Designing a minibinder against a PadR regulator

A tyrosine on a loop marked one side of the binding site, next to a largely hydrophobic surface fringed with charged residues. It belonged to the target, a PadR N-terminal domain-containing transcription regulator from Eubacteriales. All structures and binding effects described here were computed, and none was measured.

The target sequence: MRAQNNFKKGAVEMLLLHLLKEKGDCYGYQMSQLIKNISAGYLIIPEGSMYPALYKLIEKGYITDYKKQVGKRMVRVYYHIEAAGEERLSGLIQEYYETNKKIEKILEFDFCNENAEDEEKEYE

The starting minibinder, 67 residues long: GPAEEEFQKAVLLFLVRPALARMVKRNGGKISDKEIRLFSKAIADVFGDPSLEDDLIAMHKEFRAQN

The predicted pose of the binder on its target:
């Protein structure tokens, strides 16, 4: 038996790749704000946590970065999802659905009713 | 490191929220503290991460209170 935590490890990858695919190219602060907005404030992500994940995606070839001048005095680093990143995202989305099915099976299972006798009295 | 693990955990919990919310809402919020503990442990076991259990308990209770 293998305890595969593939979706747990890929959850951050999926979030970042999904954001870039759906919103187009983004810069770091923009991504942080979008994550906060999409999550209704649930996810407030320090830059020190997000940038290492982005650099790992660049290292794997899933995204690229580039500099773009914005206005007269600002240069921003934008991130762009590549074809390999879109393929990775498709696989992660499939893993997400498979994980959700496992969770739904757990939540539909009536431990108390399915175990006719209430074994919850047994002390651990 | 620890910051990376906390970010990974936070994103994971965010991504599973809709499923928990739907299932708690489907039953009209009728989920006991005992059931919350059992479901939270079972889900943490799916991810192989016992540290998720307390967060999942809190999440179930949050959604129960909304019903």
């Amino acid at each position: 038996m293998r305890a595969q935590n593939n979706f747990k490890k890929g959850a951050v990858e999926m979030l970042l790749l999904h954001l870039l695919k759906e919103k187009g190219d983004c810069y770091g602060y923009q991504m942080s704000q979008l994550i906060k907005n999409i999550s209704a404030g649930y996810l407030i992500i320090p830059e020190g946590s997000m940038y290492p994940a982005l650099y790992k995606l660049i290292e794997k070839g899933y995204i690229t970065d580039y500099k773009k001048q914005v206005g007269k005095r600002m240069v921003r680093v934008y991130y762009h999802i590549e074809a390999a990143g879109e393929e990775r995202l498709s696989g992660l989305i499939q893993e997400y659905y498979e994980t959700n099915k496992k969770i739904e099976k757990i939540l539909e299972f009536d431990f108390c009713n399915e175990n006719a006798e209430d074994e919850e009295k047994e002390y651990e | 490191g620890p910051a990376e693990e906390e970010f990974q955990k936070a994103v994971l919990l965010f991504l599973v929220r809709p499923a928990l919310a739907r299932m708690v809402k489907r039953n009209g919020g009728k989920i006991s503290d005992k059931e919350i503990r059992l479901f939270s442990k079972a889900i943490a076991d799916v991810f192989g991460d016992p540290s998720l259990e307390d967060d999942l308990i809190a999440m179930h209770k949050e959604f129960r209170a909304q019903n």

The binder's first helix ran past target Phe7, Val12 and that loop tyrosine, Tyr42. Its second helix lay against target Ile103, Ile106, Leu107 and Phe111. Each mutant was made from the best design so far, the incumbent, and compared with it.

1. Mutant A10V/A42M came out sharply down in predicted affinity. Binder Ala10, on the first helix, had only grazed target Tyr42 and Leu43, while binder Ala42, on the second, rested on target Ile106. The mutant had no reliable modelled pose. Crowding by a larger side chain was plausible, but neither mutation could be singled out, and the starting design stayed.

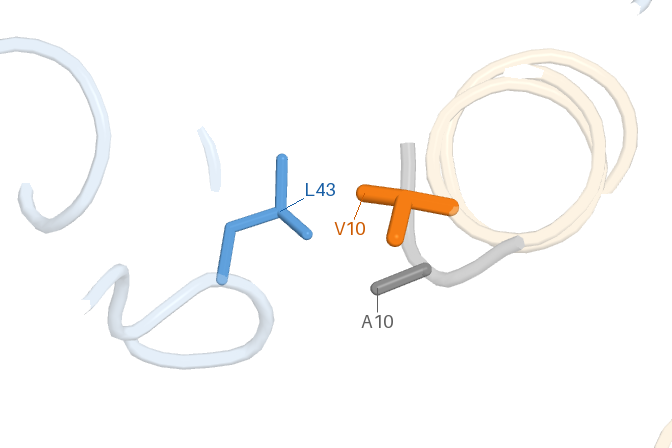
A10V near target Leu43, with the mutant laid onto the earlier design's pose, the old side chain gray, the new one orange and the target blue. Dashes in these pictures mark polar contacts in a single prediction; the text follows the consensus of the predictions, so the two can differ.

2. The L15H/R17P mutant was built from the same incumbent and was predicted to be by far the weaker binder. Binder Leu15 had nestled against target Phe7, Ala11 and Met14, its backbone hydrogen-bonded to target Tyr96, and binder Arg17 had leaned on target Tyr42. No convincing complex emerged, and both mutations were dropped. Histidine is rather polar for such a patch and proline disrupts helices, so either could have done the damage.

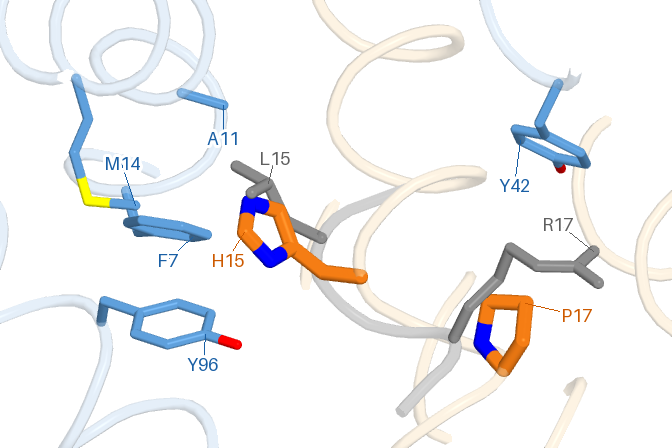
L15H/R17P laid onto the earlier design's pose, with target Phe7, Ala11, Met14, Tyr42 and Tyr96.

3. With F7V/R37H on the binder, predicted affinity increased, making this the new incumbent. Binder Phe7 had touched target Val12, Ile45 and Ser49; valine kept only Ile45, while binder Val11 gained contact with target Leu43. Position 37, on the second helix, made no lasting contact as arginine or histidine. A smaller residue at 7 may have let the first helix settle better, although the paired mutations left the credit uncertain.

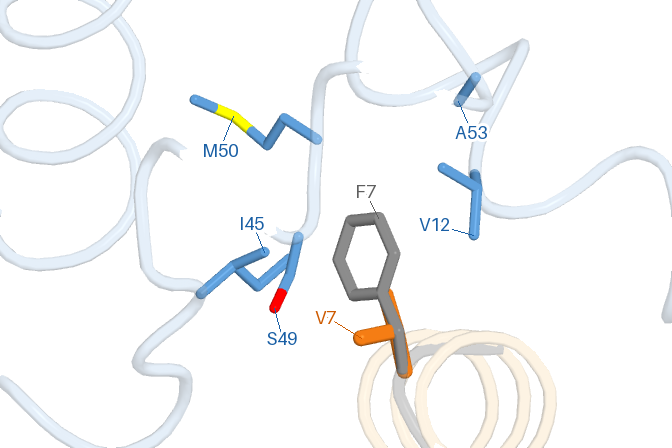
F7V with target Val12, Ile45, Ser49, Met50 and Ala53.

4. What R17L did to modelled binding was reduce it greatly, and the incumbent held. Binder Arg17 had lain against target Tyr42, and with leucine there the binder could not be placed reliably. Arginine can stretch along an aromatic ring while keeping its charged tip in water, which a shorter, purely hydrophobic side chain probably could not imitate.

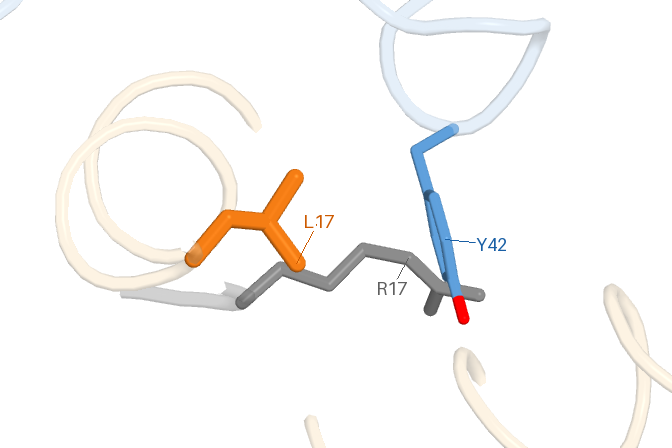
R17L beside target Tyr42.

5. Per the model, L12Y/A42D probably lowered affinity a great deal, so it was set aside. Binder Leu12 had packed against target Phe7 and Lys8, and binder Ala42 against target Ile106. The mutant gave no trustworthy pose. Tyrosine may have been too bulky for its place on the first helix, or aspartate may have pressed a charge against a hydrophobic surface.

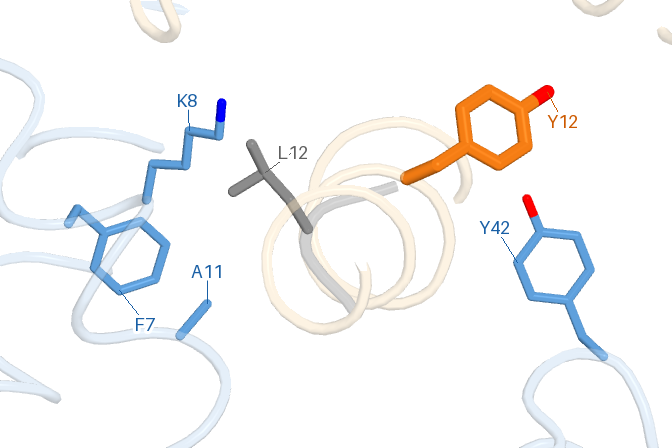
L12Y laid onto the earlier design's pose, with target Phe7, Lys8, Ala11 and Tyr42.

6. On this prediction, F14M would make binding much weaker, and it was not kept. Binder Phe14, on the first helix, had sat against target Ser39, Tyr42 and Leu43, whereas the methionine mutant found no dependable placement. Both side chains are hydrophobic, which suggested that this spot also needed the ring's flat, rigid shape.

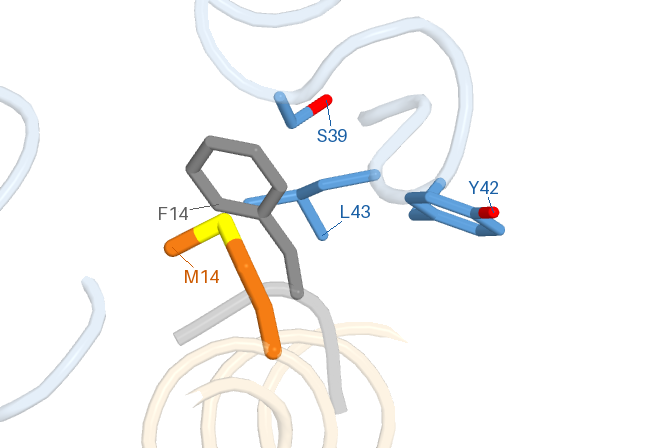
F14M with target Ser39, Tyr42 and Leu43.

7. Mutant A42W registered a steep fall in predicted affinity and was discarded. Binder Ala42 had fitted against target Ile106, and tryptophan left the complex without a credible pose. This time the position was tested alone. Methionine, aspartate and tryptophan are all larger than alanine, so a shortage of room was consistent with every mutant at this site.

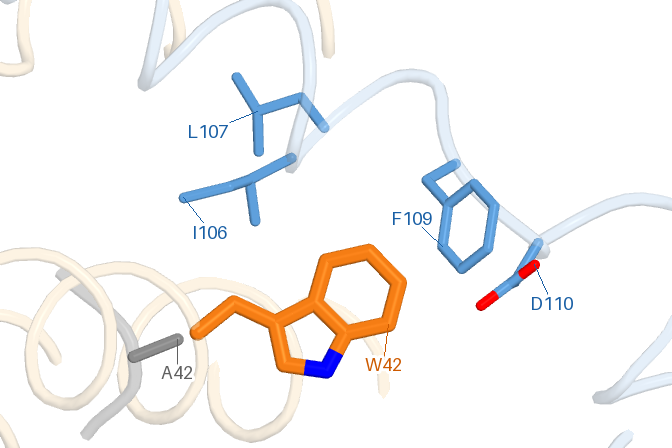
A42W with target Ile106, Leu107, Phe109 and Asp110.

8. Built from the incumbent, F39G/F47S was computed to be a far weaker binder and went no further. Binder Phe39 had covered target Ile106 and Leu107, and binder Phe47 had met target Phe7, Thr99 and Ile103. No reliable pose remained. Removing both rings stripped hydrophobic surface from the second helix, and glycine may also have loosened it, but these effects could not be separated.

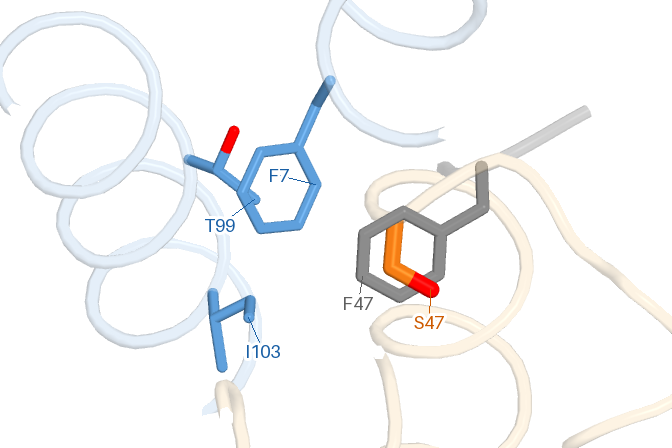
F47S with target Phe7, Thr99 and Ile103.

9. With L13I/R22Y on the binder's first helix, predicted affinity decreased, leaving the incumbent in place. Binder Arg22 had formed a salt bridge with target Glu104, and binder Leu13 had brushed target Tyr42; neither replacement held a steady contact. Binder Leu15 also lost its backbone hydrogen bond to target Tyr96, and binder Val16 and Met23 parted from target Ile103 and Glu108, respectively. The missing charge pair was a reasonable suspect, though the branched isoleucine might also have disturbed the helix.

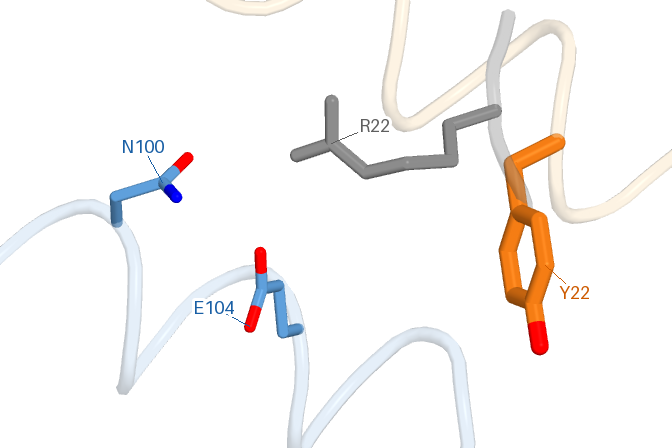
R22Y with target Asn100 and Glu104.

10. The predicted effect of E4Y/I43V was to cut binding severely, and neither mutation was retained. Binder Glu4, near the start of the first helix, had no steady partner, but binder Ile43 had been seated among target Ile103, Ile106 and Leu107. The mutant could not be positioned with confidence. Shortening isoleucine may have left a gap in that cluster, although an effect of the tyrosine could not be excluded.

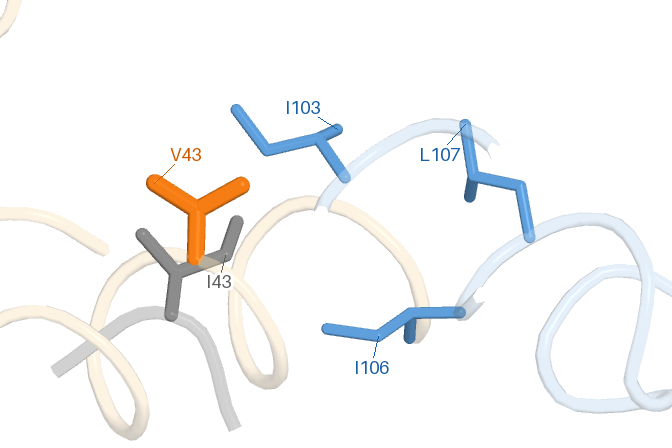
I43V with target Ile103, Ile106 and Leu107.

11. According to the model, F39K probably boosted affinity greatly, and it became the incumbent. Binder Phe39 had contacted target Ile106 and Leu107. Lysine kept both, reached target Phe111 and hydrogen-bonded to the backbone of target Leu107. Its carbon chain apparently supplied the packing while its amine satisfied a carbonyl near the end of a target helix. Elsewhere, binder Val7 picked up target Val12 and Ser49, and binder Leu12 took over target Ala11 from binder Leu15. The Leu15 hydrogen bond to target Tyr96 disappeared, as did binder Met23's contact with target Glu108.

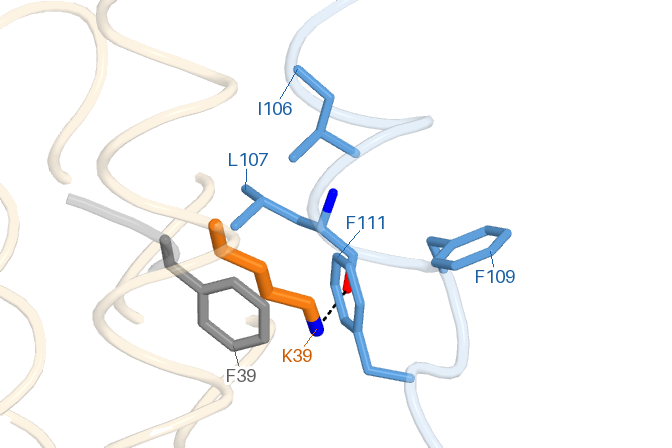
F39K with target Ile106, Leu107, Phe109 and Phe111.

12. The prediction for Q8Y/H37K was weaker binding, so the incumbent stood. Binder Gln8 had touched target Lys8, and tyrosine extended this to target Lys9 and Val12; binder position 37 still had no steady partner. Binder Glu5 and Asp49 gained salt bridges to target Lys8, while binder Leu12 lost target Ala11. The contacts, mostly gains, did not readily explain the decline.

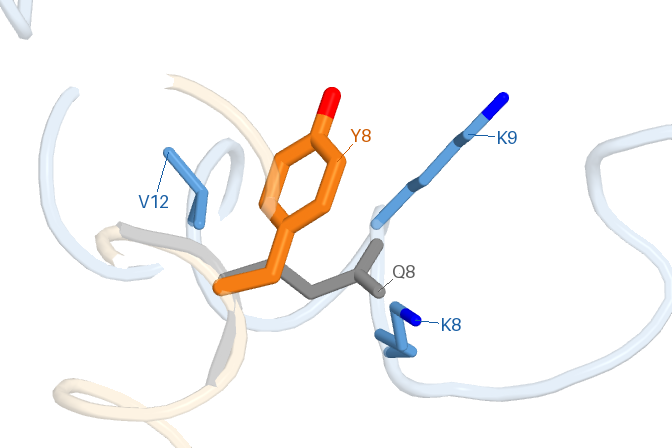
Q8Y with target Lys8, Lys9 and Val12.

13. Mutant H60V came out about flat in predicted affinity and was not adopted. Binder His60, on the third helix, had only skimmed target Leu107, and valine made no persistent contact. The position was probably too peripheral for this swap to matter.

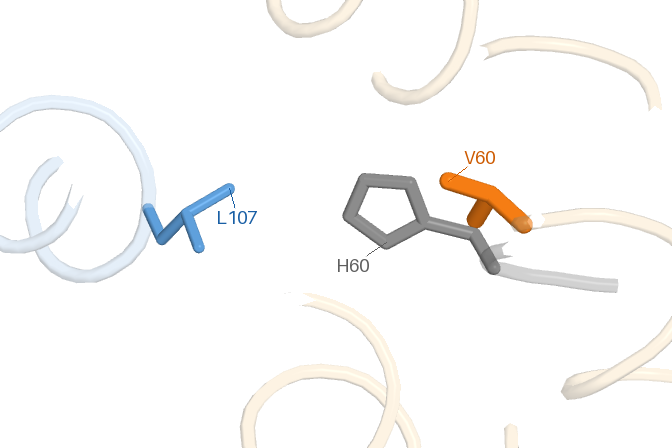
H60V near target Leu107.

14. The V7A/L20I mutant, made from the incumbent, was predicted to be the stronger binder and replaced it. Binder Val7 had contacted target Val12, Ile45 and Ser49, and alanine retained just Ile45. Binder Ile20 rested on target Leu107 as leucine had. The backbone of binder Ala3 gained a hydrogen bond to target Ser49, and binder Glu5 and Asp49 formed salt bridges with target Lys8. Meanwhile, binder Leu15 lost target Met14, and binder Phe47 lost target Phe7. Shrinking position 7 again may have brought the start of the helix closer, but neither mutation was tested alone.

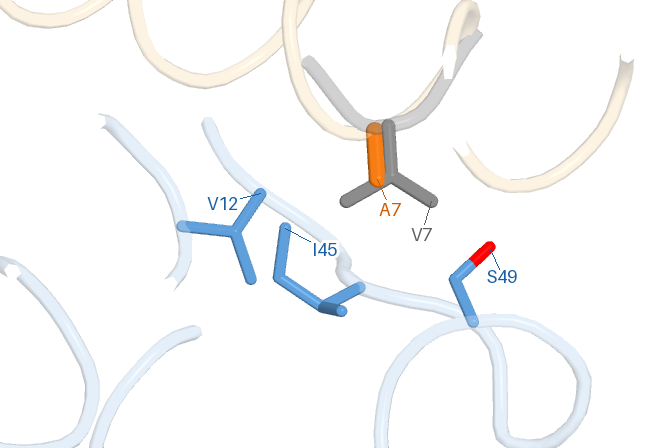
V7A with target Val12, Ile45 and Ser49.

15. With A10I/K39F on the binder, computed affinity dropped far below the incumbent's, and the mutant was rejected. Binder Phe39 packed against target Ile106, Leu107 and Phe111 as lysine had, but lacked the hydrogen bond to the Leu107 backbone. Binder Ala10 had grazed target Leu43, and isoleucine only brushed target Leu43, Ile44 and Pro46. Also lost were binder Glu5's salt bridge to target Lys8, binder Val11's contact with target Leu43 and binder Arg17's hydrogen bond to target Tyr42. Given F39K's effect alone, its reversal probably explained much of the fall, though Ile10 may have contributed.

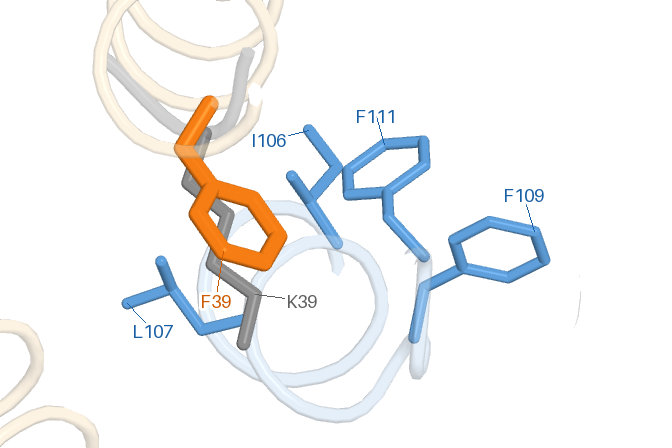
K39F with target Ile106, Leu107, Phe109 and Phe111.

16. What E5S did to predicted binding was essentially nothing, and the incumbent remained. Binder Glu5, early in the first helix, had formed a salt bridge with target Lys8, which serine scarcely reached. Binder Lys39 gained a hydrogen bond to the backbone of target Phe109. Either that offset the loss, or the salt bridge was worth little, as is common for charge pairs exposed to water.

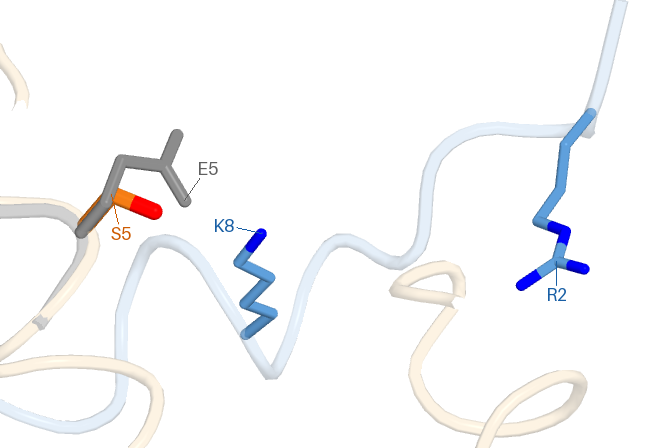
E5S with target Arg2 and Lys8.

The best design overall was mutant 14, which carried F7A/L20I/R37H/F39K relative to the start. It was predicted to bind far better than the starting design, with a confidently modelled interface.

Its sequence: GPAEEEAQKAVLLFLVRPAIARMVKRNGGKISDKEIHLKSKAIADVFGDPSLEDDLIAMHKEFRAQN

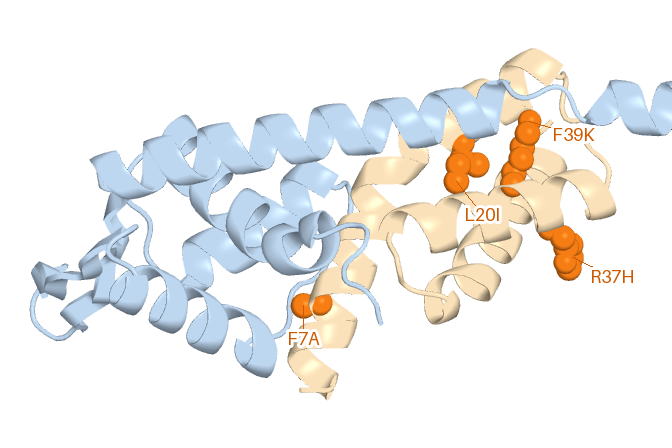
The whole final complex, with the target pale blue, the binder pale orange and the side chains that differ from the start shown as orange spheres.

On the binder's first helix, the predictions favored phenylalanine at 14 and arginine at 17, facing the target's loop around Tyr42 and Leu43; single mutations supported both. Binder Val11, Leu12 and Leu15 supplied hydrophobic packing around target Phe7, Ala11 and Val12. Paired mutations suggested, less firmly, a small residue at binder position 7 and an arginine at 22 opposite target Glu104.

On the second helix, the predictions favored alanine at 42, with binder Ile43 and Phe47 covering the hydrophobic patch around target Ile103. The clearest predicted gain came from lysine at 39, which combined packing with a hydrogen bond to the target backbone. The modelled results argued against bulk at 42 and, more tentatively, against proline in the first helix or smaller or more polar residues at binder positions 15, 43 and 47. Extra contacts at the edge did not ensure better predicted binding: the preference was for a close hydrophobic fit, with polar groups placed where they had a partner.